The target was a META domain-containing protein from Deinococcus.

Target sequence: MSRMNSSSGRKLLFSLALLFGVSTAAQAAAPSWGAGVKVSAWFAGSGGLSAPYDSVTGRVGIPNGAGLLYQFASNGTYVKMFQSYHSNYGCTNGFTATEWGTFESDESTLVTYPSGGEMKVVDTCAPSLNSFKPLTDLQVEQFSYAFSDSALTMKRSDGMTVTLRPVS

Starting binder sequence: QNFFTENEMKEIMEFLFDALKELVEDLGDDSKEYFKEFEERYKELVDTSKGNFQEAFFDFLELFNYFYNILRYLKRRR

All structures and outcomes below were predicted computationally, and none was measured experimentally.

## Variant 1: positions 2 and 15

With p.Asn2Thr and p.Phe15Tyr, the binder's predicted affinity rose. In helix 1, Tyr15 kept its ring against target Met119, Lys120, Val121 and Lys133, reached Phe95, and added hydrogen bonds to Ser131 and the nearby target backbone. Loop residue Thr2 touched target Phe82, as asparagine had. The new bonds may have helped, but neither change was tested alone. Both were carried forward.

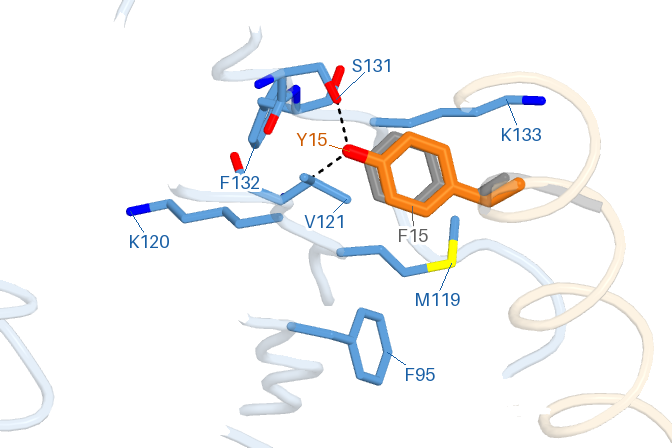
Close-up of p.Phe15Tyr (old side chain gray, new orange) with target residues in blue, including Met119, Val121 and Ser131. Only one of the repeated predictions is pictured each time, with dashes for its possible hydrogen bonds; the text counts only contacts that most of the models share.

## Variant 2: positions 2 and 11

The p.Thr2Arg and p.Glu11Leu variant was predicted to engage the target less strongly than the running best. In helix 1, Glu11 had hydrogen-bonded to target Thr136 and the Asp137 backbone. Leucine, whose side chain cannot form such bonds, retained only contact with target Leu135. Binder residue 2 also moved from target Phe82 to Met160, so either change could have been responsible.

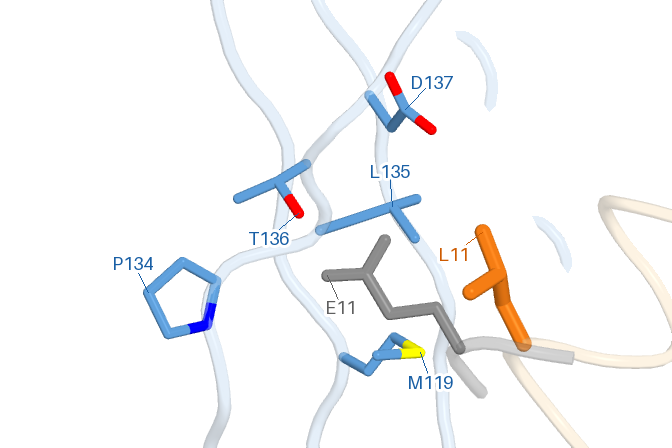
The p.Glu11Leu change beside target Leu135, Thr136 and Asp137.

## Variant 3: positions 2 and 72

Together, p.Thr2Met and p.Arg72Tyr made predicted binding far worse. Binder Met2 stayed against target Phe82. In helix 3, Tyr72 still touched target Ala126 but could not replace arginine's salt bridge to Asp123, and binder Asn65 lost its hydrogen bond to target Asn93. Removing the charge pair was a plausible cause.

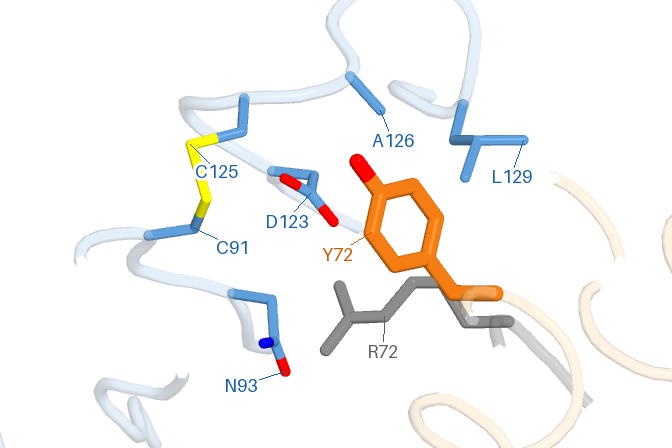
The p.Arg72Tyr change near target Asp123 and Ala126.

## Variant 4: positions 23 and 65

With p.Leu23Asp and p.Asn65Thr, computed affinity fell. Leu23 in helix 1 had rested against target Leu129, a hydrophobic partner that the charged aspartate scarcely reached. In helix 3, the shorter Thr65 remained against target His86 but lost asparagine's hydrogen bonds to His86 and Asn93. Both losses may have contributed.

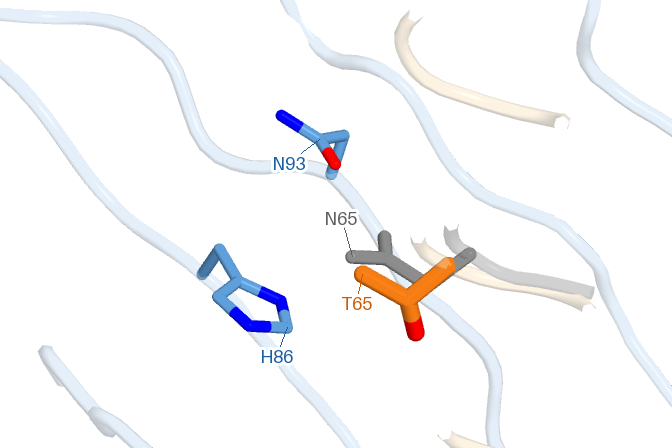
The p.Asn65Thr change beside target His86 and Asn93.

## Variant 5: positions 8 and 57

The p.Glu8Phe and p.Phe57Ala variant bound less strongly than the running best in the model. Phe8 removed a negative charge near target Glu99 and contacted target Phe82, Ala97 and Leu135. However, binder residues 2 and 57 both lost target Phe82, and binder Phe3 lost its backbone hydrogen bond to target Lys80. The added hydrophobic contacts apparently did not compensate.

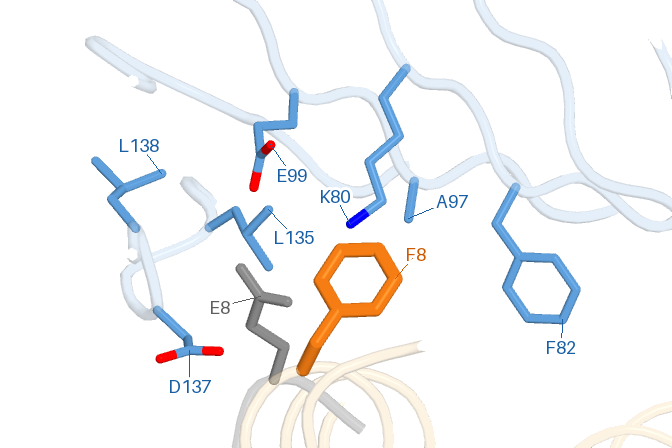
The p.Glu8Phe change among target Phe82, Ala97, Glu99 and Leu135.

## Variant 6: positions 68 and 69

Introducing p.Tyr68Ser and p.Asn69Tyr weakened predicted binding. Tyr68 in helix 3 had lain against target Asn93, Asp123 and Leu129, hydrogen-bonding to Asp123, whereas the small serine only grazed Asn93. Binder Tyr69 found a new partner in target Tyr89. Either the lost contacts at 68 or the added bulk at 69 could have been costly.

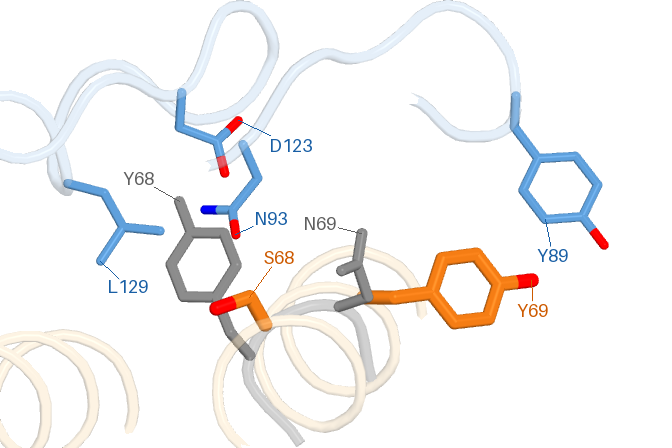
The p.Tyr68Ser and p.Asn69Tyr changes with target Tyr89, Asn93, Asp123 and Leu129.

## Variant 7: positions 3 and 19

With p.Phe3Gly and p.Ala19Val, modelled affinity increased, and both changes entered the running best. Loop residue Gly3 gave up phenylalanine's contacts with a largely hydrophobic target patch, including Leu68, Tyr70 and Phe143, but kept the backbone hydrogen bonds to target Lys80 and Arg156. Binder Val19 brushed target Val121 and Ser131, where alanine had made no stable contact. The contacts did not readily explain the gain.

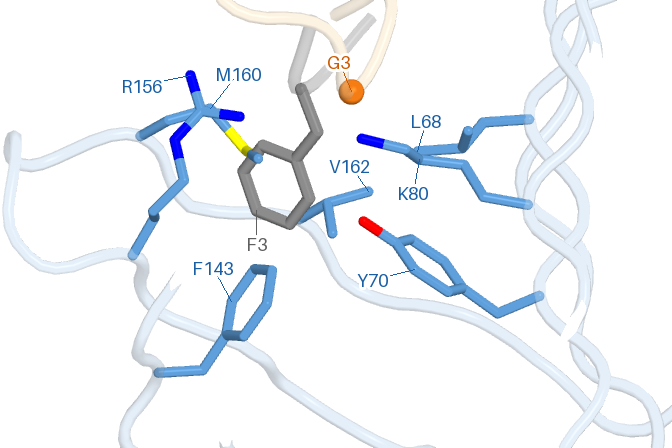
The p.Phe3Gly change near target Leu68, Tyr70, Lys80, Phe143 and Arg156.

## Variant 8: positions 4 and 75

The p.Phe4Tyr and p.Lys75Pro variant was predicted to hold the target less tightly than the running best. Binder Tyr4 kept most of phenylalanine's contacts and added hydrogen bonds to the target backbone at Lys80 and Ala97. Binder residues 75 and 68, however, both lost target Leu129. Proline lacks the amide hydrogen that helices rely on and may have distorted helix 3.

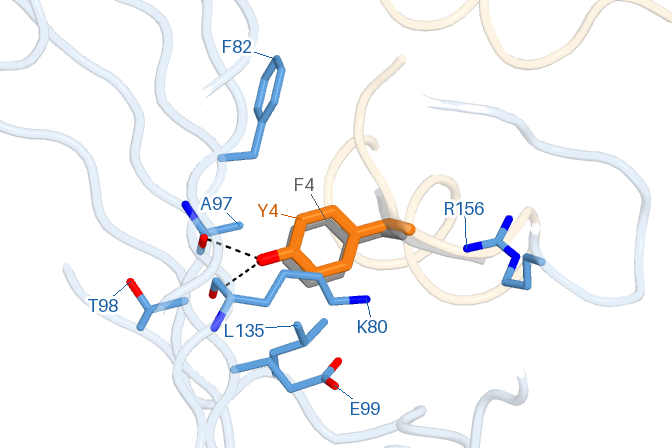
The p.Phe4Tyr change among target Lys80, Phe82 and Ala97.

## Variant 9: positions 23 and 76

The changes p.Leu23Ile and p.Arg76Met made little difference to predicted binding and were not kept. Binder Ile23 preserved the hydrophobic contact with target Leu129. Residue 76 only skimmed target Cys125 as either arginine or methionine, suggesting that its charge mattered little.

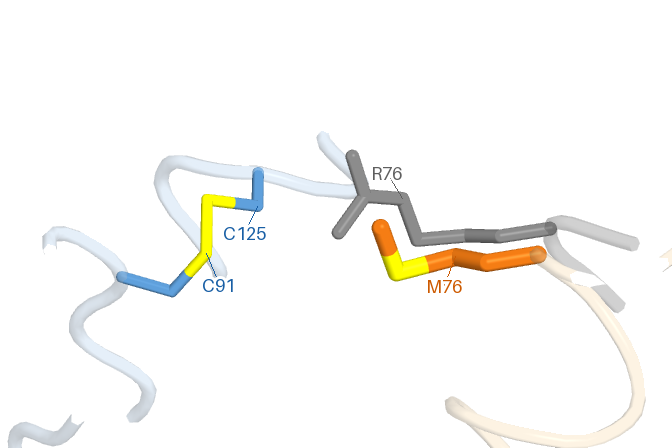
The p.Arg76Met change near target Cys91 and Cys125.

## Variant 10: positions 11 and 15

With p.Glu11Pro and p.Tyr15Leu, expected affinity dropped. Pro11 lost glutamate's hydrogen bonds to target Thr136 and Asp137 and may have strained helix 1. Binder Leu15 retained target Met119 and Val121 but lacked tyrosine's hydrogen bonds and its reach to Phe95, Lys120 and Lys133. A broad ring probably suited this surface better.

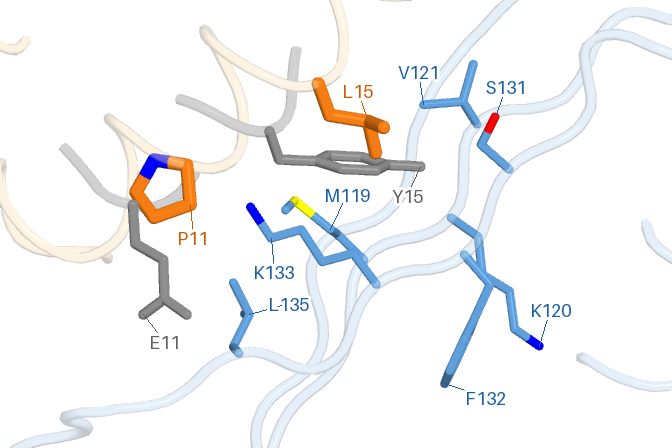
The p.Glu11Pro and p.Tyr15Leu changes with target Met119, Val121, Ser131 and Leu135.

## Variant 11: positions 11 and 69

The p.Glu11Asp and p.Asn69Ser variant was computed to bind about as strongly as the running best, which was retained. Shortening the side chains removed hydrogen bonds from binder residue 11 to target Thr136 and Asp137, and from residue 69 to target Asn93. Those bonds therefore appeared dispensable, and their loss alone was unlikely to explain the earlier declines involving position 11.

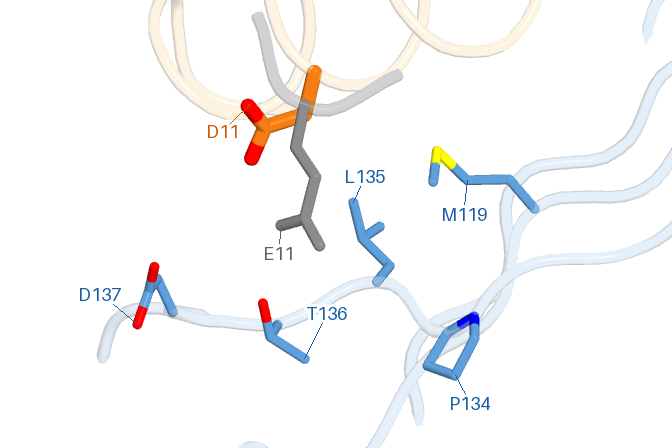
The p.Glu11Asp change beside target Met119, Thr136 and Asp137.

## Variant 12: positions 58 and 72

Combining p.Phe58Leu and p.Arg72Asn made modelled binding worse. Binder Leu58 largely lost the contact that phenylalanine had made with target Phe82. Binder Asn72 replaced the salt bridge to target Asp123 with a hydrogen bond and no longer reached Ala126 or Leu129. As in variant 3, a positive charge at 72 seemed useful, although its effect was not isolated.

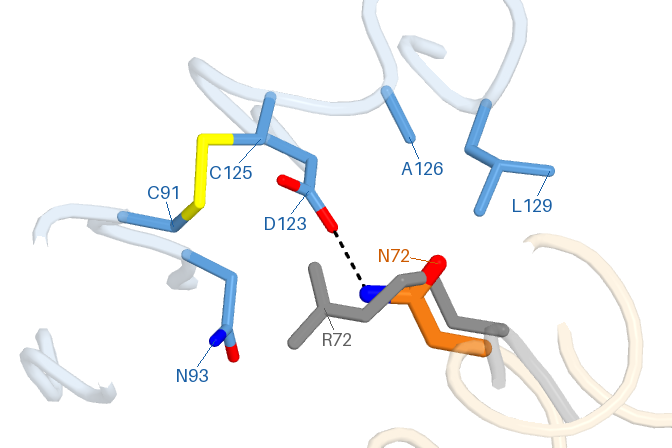
The p.Arg72Asn change near target Asp123, Ala126 and Leu129.

## Variant 13: positions 3 and 5

With p.Gly3Met and p.Thr5Asn, predicted affinity stayed about level, and neither change was adopted. Binder Met3 covered target Leu68, Tyr70 and Phe143 again while preserving the backbone hydrogen bonds. Binder Asn5 kept target Gln139 but lost Glu141. Consistent with variant 7, filling the hydrophobic patch offered no evident advantage.

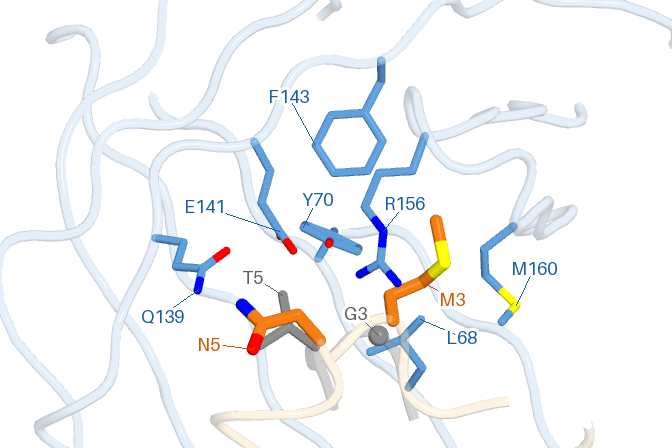
The p.Gly3Met and p.Thr5Asn changes with target Leu68, Tyr70, Gln139, Glu141 and Phe143.

## Variant 14: positions 19 and 76

The p.Val19Ile and p.Arg76Glu variant roughly matched the running best in predicted binding and did not replace it. The larger Ile19 made fuller contact with target Val121, without apparent benefit. Binder Glu76 remained at the fringe near target Cys125, which may explain why charge reversal was tolerated.

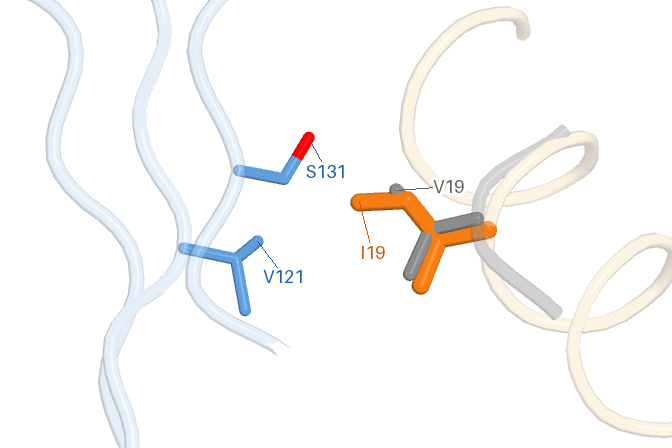
The p.Val19Ile change beside target Val121 and Ser131.

## Variant 15: positions 8 and 68

The changes p.Glu8Asn and p.Tyr68Asn left computed binding essentially unaltered and were set aside. Binder Asn8 removed the negative charge near target Glu99 and Glu141 and hydrogen-bonded to the Asp137 backbone. Binder Asn68 traded tyrosine's contacts for a hydrogen bond to target Asn93. Either both changes were neutral or a gain offset a loss.

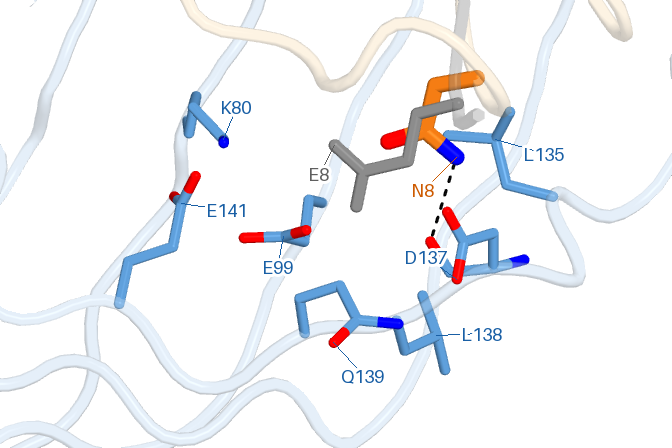
The p.Glu8Asn change among target Glu99, Asp137 and Glu141.

## Variant 16: positions 11 and 15

With p.Glu11Arg and p.Tyr15Phe, modelled affinity held roughly steady, so the running best stood. Despite its opposite charge, binder Arg11 still hydrogen-bonded to the target backbone at Thr136 and Asp137. Binder Phe15 lost the hydroxyl's hydrogen bonds but kept the ring contacts. The ring thus seemed more important than the hydroxyl, which cautioned against crediting variant 1 to tyrosine alone.

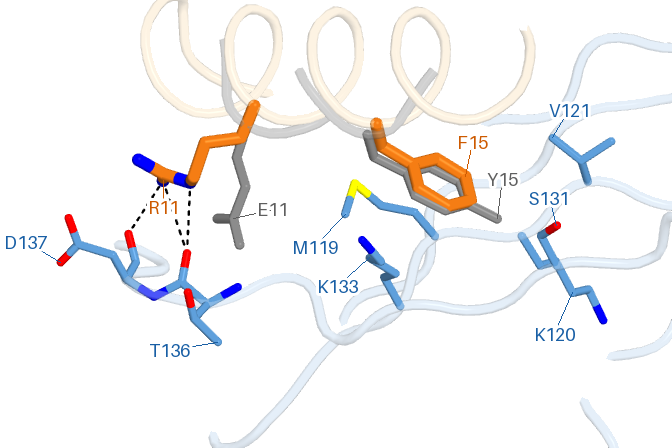
The p.Glu11Arg and p.Tyr15Phe changes with target Val121, Ser131, Thr136 and Asp137.

## Variant 17: positions 8 and 20

The p.Glu8Gln and p.Leu20Val variant was predicted to engage the target more strongly than the running best, and both changes were kept. Binder Glu8 had sat near the acidic target residues Glu99 and Glu141. Glutamine, neutral and similar in length, hydrogen-bonded to target Glu99 and the Asp137 backbone and lay against Leu135. Binder residue 20 made no persistent target contact in either form. Replacing repulsion with a hydrogen bond was the likelier explanation, though an indirect effect of Val20 remained possible.

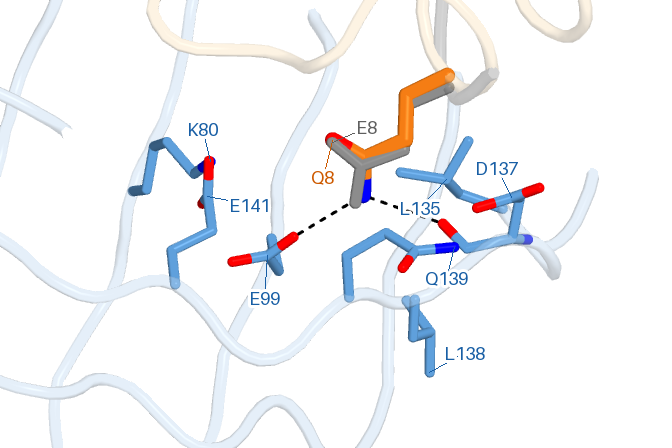
The p.Glu8Gln change among target Glu99, Leu135, Asp137 and Glu141.

## Final design and predicted preferences

The best design overall carried p.Asn2Thr, p.Phe3Gly, p.Glu8Gln, p.Phe15Tyr, p.Ala19Val and p.Leu20Val. Its predicted binding was far better than the starting binder's, and its interface was modelled with confidence.

Final binder sequence: QTGFTENQMKEIMEYLFDVVKELVEDLGDDSKEYFKEFEERYKELVDTSKGNFQEAFFDFLELFNYFYNILRYLKRRR

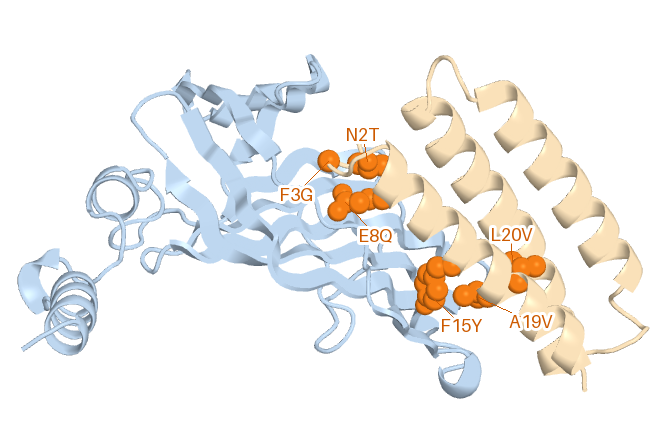
The final complex, with the target pale blue, the binder pale orange and side chains that differ from the start as orange spheres.

Because changes came in pairs, preferences at individual positions remained inferences. In the binder's opening loop, the predictions favored threonine at 2, backbone hydrogen bonds from residue 3 to target Lys80 and Arg156, and Phe4 against target Phe82. Position 3 needed no side chain.

In helix 1, they favored neutral glutamine at 8 facing target Glu99, a polar residue of either charge at 11, an aromatic ring at 15 against target Met119 and Val121, and leucine or isoleucine at 23 against target Leu129. Binder Ile12 and Leu16 covered target Phe95 but were never varied.

In helix 3, the favored arrangement placed Phe57 and Phe58 against target Phe82, Asn65 beside target His86 and Asn93, and Tyr68 and the positively charged Arg72 at target Asp123. Asparagine at 68 was tolerated in one pairing, and position 76 was permissive.

The predictions argued against removing the binder's charge at 72, shrinking residues 57, 58 or 65, and placing hydrophobic residues at 8 or 11, aspartate at 23, serine at 68 or proline within the contacting helices.